# Editing a minibinder against a cytochrome c7-like protein

The target is a cytochrome c7-like domain-containing protein from Holophagaceae.

Target sequence: MRLLLAGCFAIALSAAPPPSATDCVACHDTINLEQFRTRTHGKLSCVTCHTAITTLPHADKLPPPQCVRCHDHEGQDYASSMHGVARKQGKDHAPTCMTCHGHAHEVVPKNHPDSKVARKNMDATCGKCHDQAFLKKLSTRLPKRASRMDLKKMPGN

Starting binder: MSSKEKLMDLIMLAEILKMYDNMYLEAKESGEPMDEDFDPEDYQKNLKELIQLAVELMIEYNQ

Co-folded model of the target and the binder:
Amino acid sequence: MRLLLAGCFAIALSAAPPPSATDCVACHDTINLEQFRTRTHGKLSCVTCHTAITTLPHADKLPPPQCVRCHDHEGQDYASSMHGVARKQGKDHAPTCMTCHGHAHEVVPKNHPDSKVARKNMDATCGKCHDQAFLKKLSTRLPKRASRMDLKKMPGN
Amino acid sequence: MSSKEKLMDLIMLAEILKMYDNMYLEAKESGEPMDEDFDPEDYQKNLKELIQLAVELMIEYNQ
């Protein structure tokens, strides 16, 4: 009588941690990580958007990040809009998410004064493609209360 | 205005009315007060203008 315990020594194979932001900027030294952390996406890891990066060093050609992976509702509204339909039809210069919102590393909340879609910045953003007659109609039709707060920038009036 | 210009204005008004509808739905879903940017008079003005353009286009189509 002998009980043979084949001891399965389970070796825990730990996966390598995902690349940190410090690992990324060691090579991509033009990225202002301190500024990025003040922006809307500043708490996200780099690979949350850059999903094709699994190891370092990474391939030279990477697919662009996809905003709709998290912004599905905004993506559906865009897809049905005139801009989204134009892009799907392959029209030249059809705007993308970043055309209106700016670079993903720099996106701020819509009420922030630096937001490219804040009311005070809409003439500059939309005016890249639309003329003054269009911009005037747009400005009379948009919701107005946030813009009144932004227009209260006059010192001493 | 040409029929093309009226149709472009109608599309703009429809998209802006969708923005107002999203503000209402967000307040309803969250239980929070209506967004201060939701002005019922501006909403009604935009809606009336959209209806007027649609009626004008229909009249032109029937001519």
């Amino acid at each position: 009588m002998r009980l043979l315990l084949a001891g399965c020594f389970a070796i825990a194979l730990s996966a390598a941690p995902p690349p940190s932001a410090t690992d990324c900027v060691a090579c991509h030294d033009t990225i202002n990580l301190e500024q990025f952390r003040t922006r809307t996406h500043g708490k996200l890891s780099c690979v949350t958007c850059h999903t094709a990066i699994t190891t370092l060093p990474h391939a030279d050609k990477l697919p662009p990040p996809q905003c709709v992976r998290c912004h599905d509702h905004e993506g559906q509204d865009y897809a049905s809009s005139m801009h989204g339909v134009a892009r799907k039809q392959g029209k030249d210069h059809a705007p993308t998410c970043m055309t209106c919102h700016g670079h993903a590393h720099e996106v701020v909340p819509k009420n922030h004064p630096d937001s490219k879609v804040a009311r005070k910045n809409m003439d500059a953003t939309c005016g890249k493609c639309h003329d003054q007659a269009f911009l005037k109609k747009l400005s009379t039709r948009l919701p107005k209360r946030a813009s009144r707060m932004d227009l209260k920038k006059m010192p001493g009036n | 205005m040409s029929s093309k210009e009226k149709l472009m204005d109608l599309i703009m008004l429809a998209e802006i009315l969708k923005m107002y509808d999203n503000m209402y739905l967000e307040a309803k879903e969250s239980g929070e007060p209506m967004d201060e940017d939701f002005d019922p008079e501006d909403y009604q003005k935009n809606l009336k203008e959209l209806i007027q353009l649609a009626v004008e286009l229909m009249i032109e189509y029937n001519q």

All structures here are model-generated, and the binding effects are predicted from them rather than measured.

## Around target residues R141 and P143

The starting binder is the first incumbent, the design to beat. What happens with M12→I and M19→Q in its helix 1, E36→D in its loop and N46→M in its helix 2?

Result: Predicted binding is far weaker, and the variant cannot be placed reliably. In the incumbent, M12 nestles among target F134, K137, L138 and R141, M19 meets target L142, and N46 hydrogen-bonds to the backbone of R141. Disturbing any of these could be responsible.

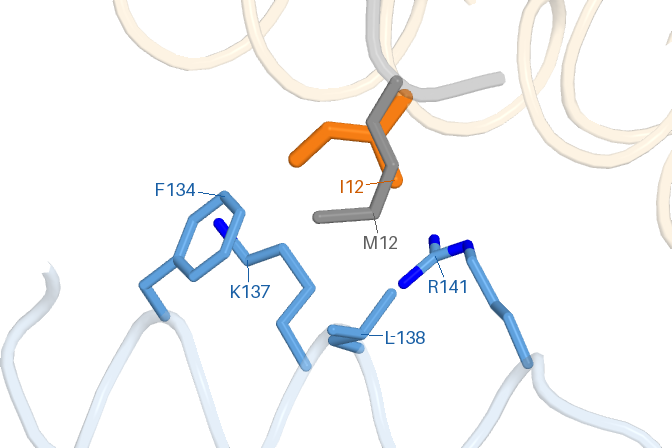
M12→I beside target F134, K137, L138 and R141, with the old side chain gray, the new one orange and target residues blue. Here and below, any dashes link polar atoms that lie close in one sampled model; only those that persist from model to model count as bonds in the text.

How does the binder respond to D9→Q and M23→V, both in helix 1?

Result: Predicted affinity decreases sharply, with no dependable pose. Binder D9 forms salt bridges with target K137 and R141, which neutral glutamine cannot reproduce. Valine may also be too short to reach target P143 as methionine does.

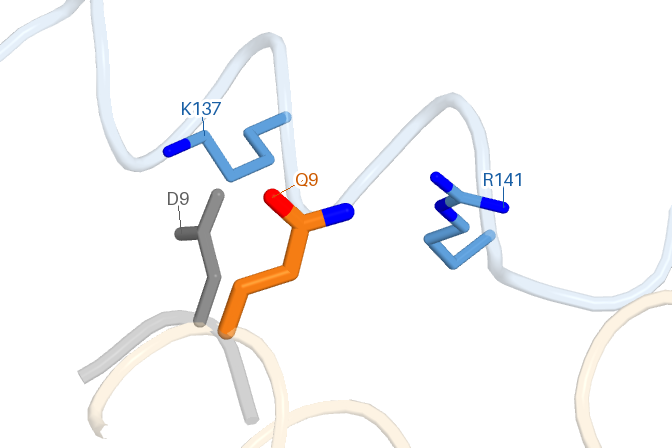
D9→Q beside target K137 and R141.

What about L13→Q in helix 1 with D37→E in the loop?

Result: The pair is predicted to diminish binding, and its placement is uncertain. Glutamine puts a polar group where leucine lies against target R141. Glutamate keeps the charge of binder D37, but its extra length might upset hydrogen bonds to the backbone of target R145 and A146.

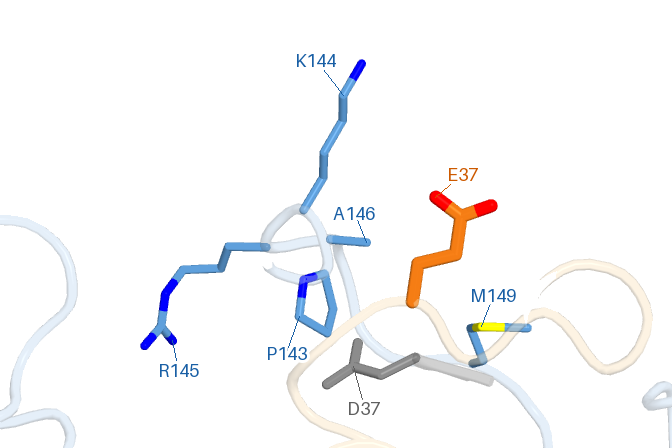
D37→E near target P143, K144, R145 and A146.

What follows from D9→N in helix 1 and E49→V in helix 2?

Result: Predicted binding is much weaker, and no trustworthy pose emerges. Both original acids form salt bridges with target R141, and binder D9 also pairs with target K137. Asparagine nearly preserves aspartate's shape, so lost charge is a plausible cause, though neither edit is tested alone.

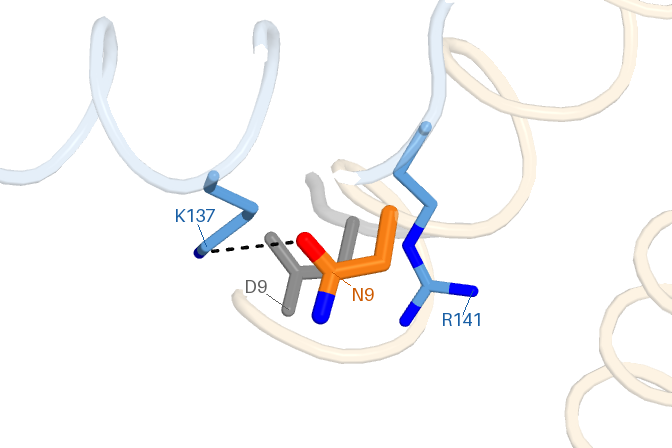
D9→N beside target K137 and R141.

How do I16→A in helix 1 and D37→Y in the loop fare?

Result: Predicted affinity decreases. Alanine still reaches target R141, but tyrosine only grazes target residues 143–146, losing aspartate's hydrogen bonds to that backbone. The binder shifts, and new polar contacts with target D77, K110 and A146 apparently fail to compensate.

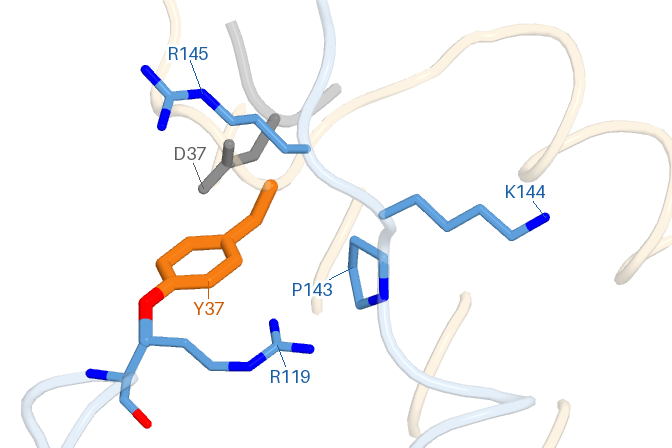
D37→Y near target P143, K144 and R145, with the old binder laid onto the new pose.

## The binder's loop and nearby helical positions

What do F38→Y in the loop and L47→K in helix 2 do together?

Result: Predicted binding is stronger, and this variant becomes the incumbent. Neither position holds a steady target contact before or after, so the effect is probably indirect. Binder I16 now reaches target L142, while binder D37 trades its packing against target R145 for a backbone-to-backbone hydrogen bond with target K144.

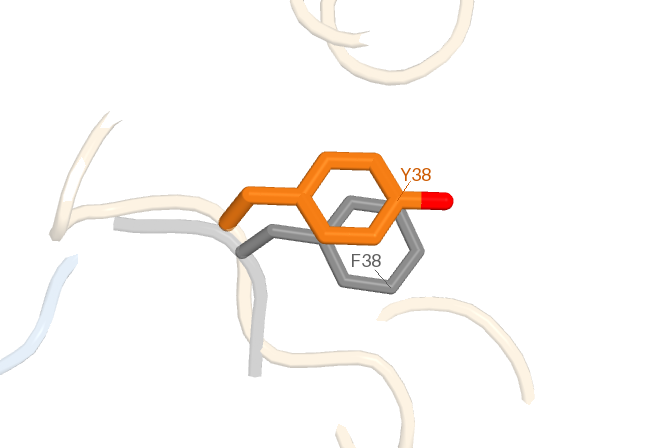
F38→Y, with no target residue close enough to draw.

What if helix 1 takes I16→Y and Y20→Q?

Result: Predicted affinity decreases greatly, leaving no reliable pose. Binder I16 and Y20 together cover target R141, L142 and P143. Tyrosine may be too bulky at position 16, while glutamine at 20 gives up an aromatic ring well suited to lying against proline.

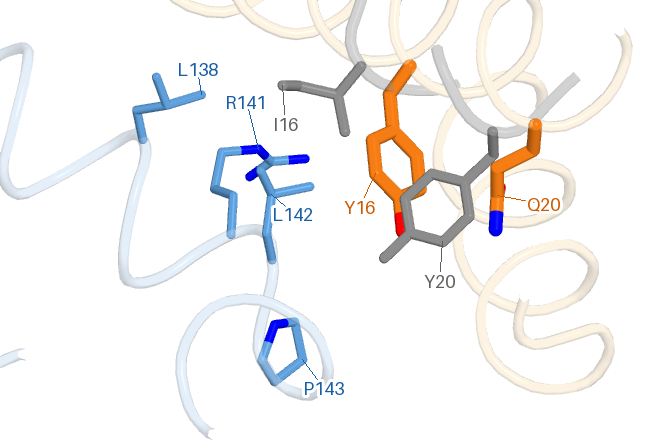
I16→Y and Y20→Q beside target L138, R141, L142 and P143.

How does a variant with E15→D, I16→V and Y20→S in helix 1, plus D37→Y in the loop, compare?

Result: Its predicted binding is weaker. Binder positions 15 and 16 keep their partners, but the small serine scarcely reaches target P143. Tyrosine 37 rests against target A146 without the hydrogen bonds to target K144 and R145. These losses seem to outweigh a new salt bridge from binder D39 to K144 in the shifted pose.

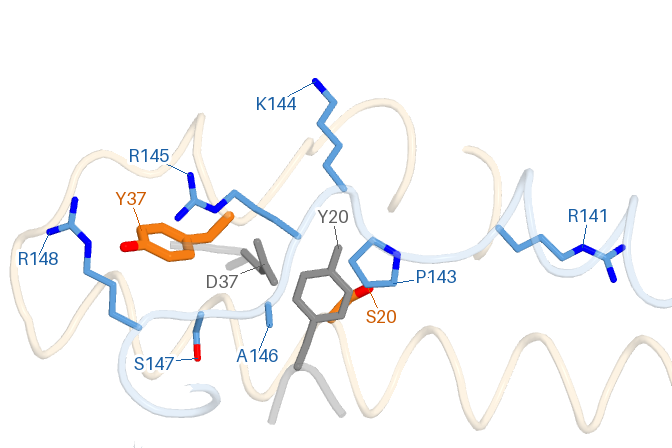
D37→Y and Y20→S near target P143, K144, R145 and A146.

And K18→N, M19→Y and Y20→M in helix 1, together with D37→Y?

Result: Predicted affinity is essentially unchanged, so the incumbent stays. Asparagine hydrogen-bonds to target D77 but loses lysine's bond to target S80, and binder positions 19 and 20 still cover target P143. Tyrosine 37 merely brushes the target, suggesting that the loop's hydrogen bonds can be spared in some settings.

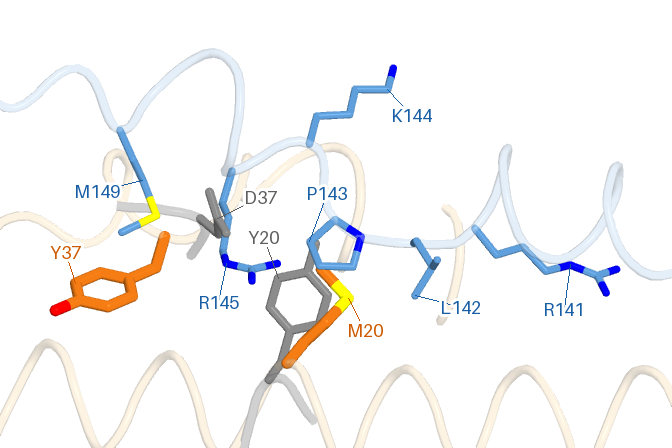
D37→Y and Y20→M near target P143, K144, R145 and M149.

What comes of K18→Y in helix 1 and Y38→W in the loop?

Result: These edits are predicted to diminish binding. Tyrosine 18 hydrogen-bonds to target D77 but no longer to target S80, and tryptophan finds no steady partner. As the pose shifts, binder I16 leaves target L142 and binder N22 loses its hydrogen bond to D77, which may account for the decline.

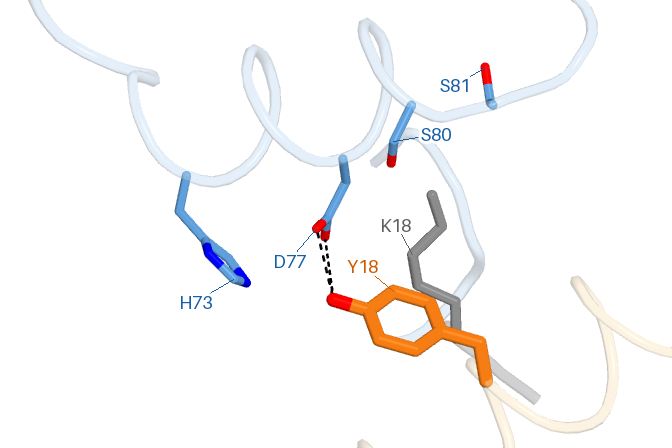
K18→Y beside target H73, D77, S80 and S81.

What happens when Y38→W comes with the adjacent loop edit D39→L?

Result: Predicted binding is weaker. Tryptophan now lies against target R148, while leucine loses aspartate's faint contact with target K144. The binder moves, and its D37 lets go of target P143 and K144. Both tryptophan 38 variants fall behind, casting suspicion on that bulky ring without isolating it.

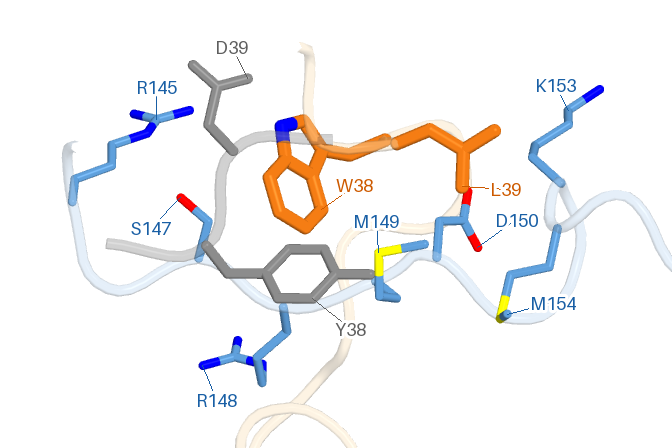
Y38→W and D39→L near target R145, R148 and M149, with the old binder laid onto the new pose.

How about K18→R in helix 1, Y38→K in the loop, and P40→S and D42→E in helix 2?

Result: Predicted binding holds about level, and the edits are not kept. Arginine preserves lysine's contacts with target D77 and S80 and adds a salt bridge to D77; the other edited positions make little or no contact. That gain might offset binder D37 slipping off target P143 and K144 as the pose moves.

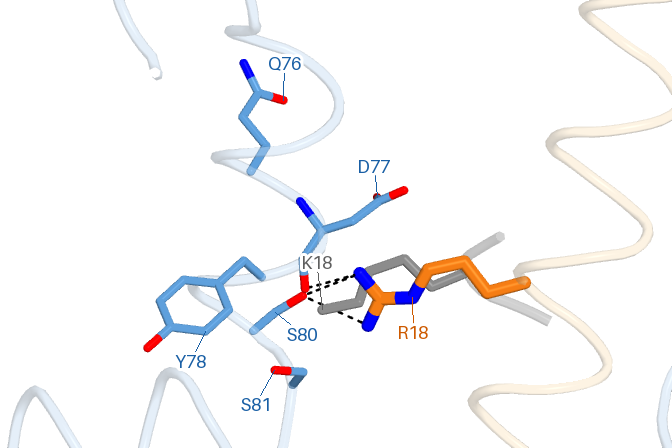
K18→R beside target D77, S80 and S81.

## Along the contact face of helix 1

What is the effect of D9→Q in helix 1 with D39→T in the loop?

Result: Predicted affinity decreases steeply. Glutamine still touches target K137 and hydrogen-bonds to target R141, but the salt bridges are gone. Position 39 loses only a glancing contact, and binder D37 leaves target P143. Every variant that neutralizes D9 suffers heavily, which suggests its charge matters.

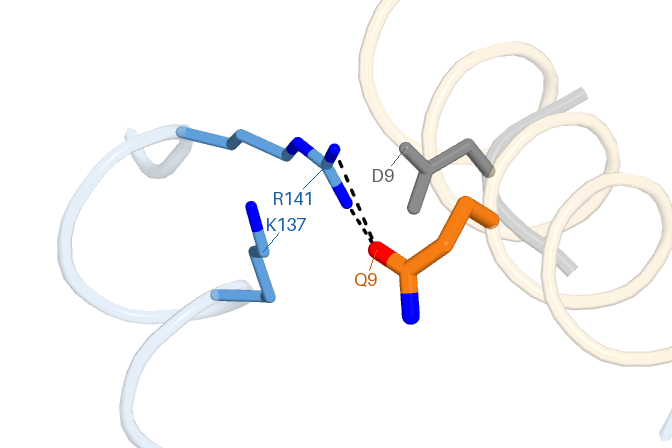
D9→Q next to target K137 and R141.

Where do E15→D and N22→R, both in helix 1, lead?

Result: They are predicted to boost binding, and both pass into the incumbent. The shorter aspartate stays against target S81 and adds a hydrogen bond to the backbone of target M82. Arginine replaces a hydrogen bond to target D77 with a salt bridge and also reaches target H73. Elsewhere, binder D37 pairs with target K110. Either edit could supply the gain.

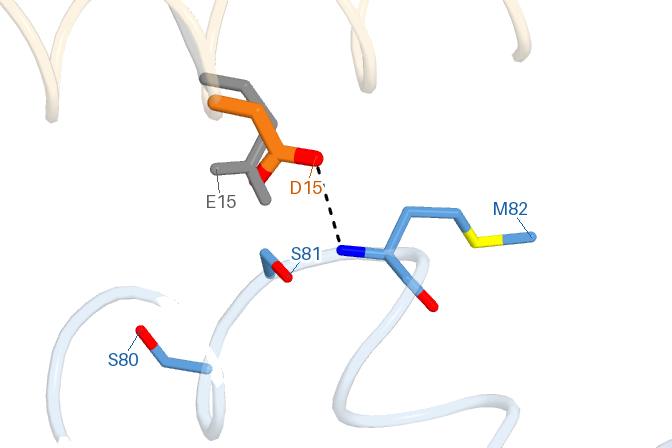
E15→D beside target S80, S81 and M82.

What if helix 1 receives I11→L, M19→I, Y20→W and E26→K?

Result: Predicted affinity increases, making this variant the incumbent. Tryptophan spreads over target L142 and P143 and hydrogen-bonds to the backbone of target R141. Isoleucine 19 keeps P143 but leaves L142, and leucine 11 stays against target M82. Lysine 26 has no steady partner, but replaces an acid close to target E74. Broader packing and reduced repulsion may both contribute.

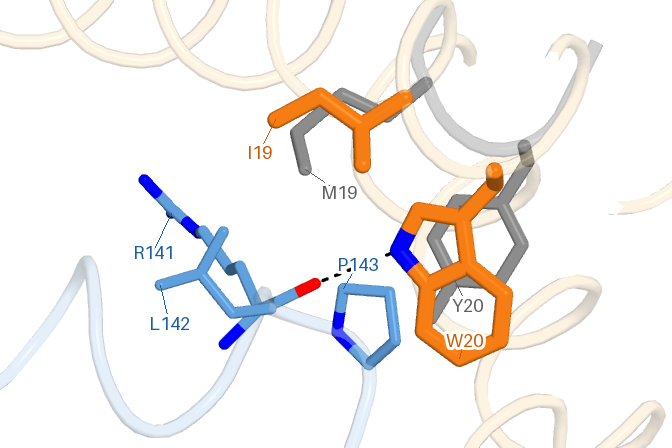
Y20→W and M19→I beside target R141, L142 and P143.

How do L13→Q, K18→Y and I19→W in helix 1 combine with E49→Y in helix 2?

Result: Predicted binding is far weaker. Target R141 exchanges leucine's nonpolar contact for a hydrogen bond, and glutamate's salt bridge for contact with tyrosine. Tyrosine 18 loses target S80. Tryptophan 19 still meets target P143, but in the shifted pose binder W20 loses its hold on target R141 and L142. New contacts from binder Y24 to target M154 and N157 seem a poor substitute.

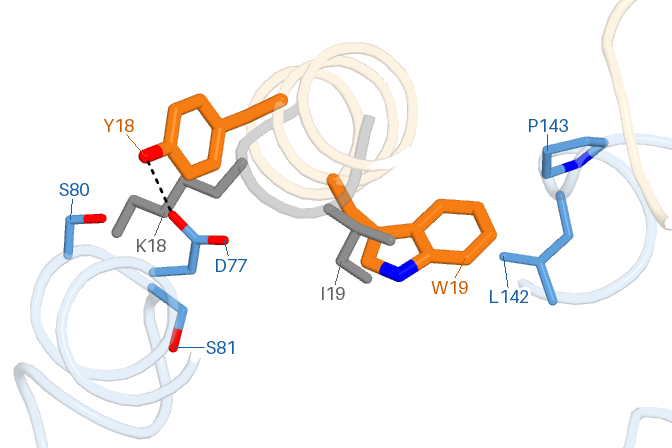
K18→Y and I19→W near target D77, S80, L142 and P143.

## Helical positions beyond the contact face

What do S30→T in helix 1 and I59→E in helix 2 change?

Result: Predicted affinity stays about the same, and the incumbent remains. Neither position engages the target steadily before or after, which probably explains why an added methyl group and a new charge matter so little.

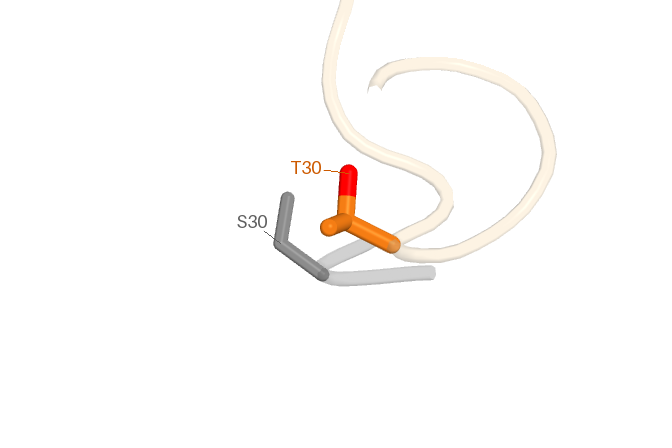
S30→T, with no target residue near enough to show.

What about K28→V in helix 1 and Q44→E in helix 2?

Result: There is no appreciable change in predicted binding, and neither edit is kept. Both make the binder more negative, but neither site has a steady target partner. Charge seems to count mainly where it faces a charged target residue.

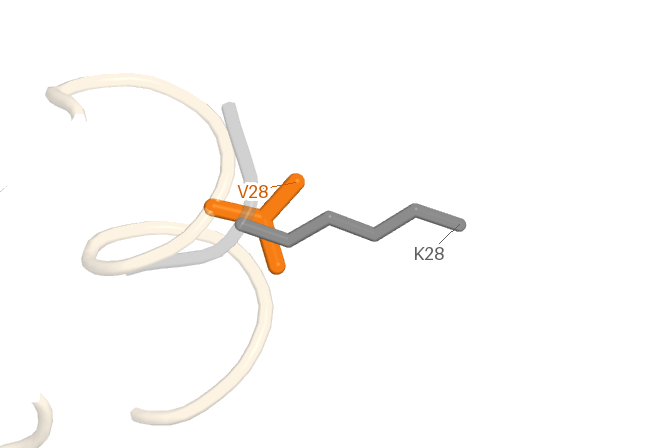
K28→V, with no target residue near enough to show.

## What the target wants from a binder

The best design carries F38→Y, L47→K, E15→D, N22→R, I11→L, M19→I, Y20→W and E26→K. Its predicted binding is far stronger than the starting binder's, and its interface is modelled with confidence.

Final binder: MSSKEKLMDLLMLADILKIWDRMYLKAKESGEPMDEDYDPEDYQKNKKELIQLAVELMIEYNQ

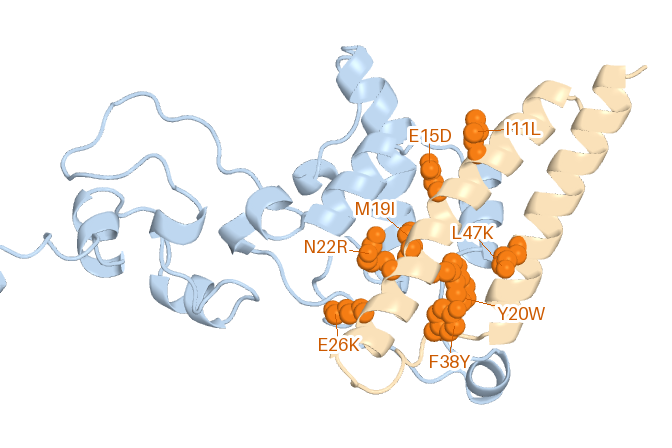
The final complex, with the target pale blue, the binder pale orange and side chains that differ from the start as orange spheres.

The predictions favor acids at binder positions 9 and 49 facing target R141, with D9 also pairing with target K137, and an asparagine at 46 bonding to the R141 backbone. Alongside these they favor nonpolar packing: binder M12, L13 and I16 against the target stretch from F134 to L142, binder I19, W20 and M23 around target P143, and binder L11 against target M82.

Toward target D77 and its neighbors, long basic side chains suit binder positions 18 and 22, and a short aspartate at 15 reaches the backbone of target M82. In the loop, binder D37 links target K110 with the backbone of target K144 and R145, although one variant replaces it at no evident cost.

The predictions argue against neutralizing binder D9 or E49, putting glutamine at 13 or glutamine or serine at 20, and placing tyrosine at 16 or 18 or tryptophan at 38. An acid at 26, near target E74, may also be worth avoiding. Because every variant combines edits, each of these preferences remains an inference.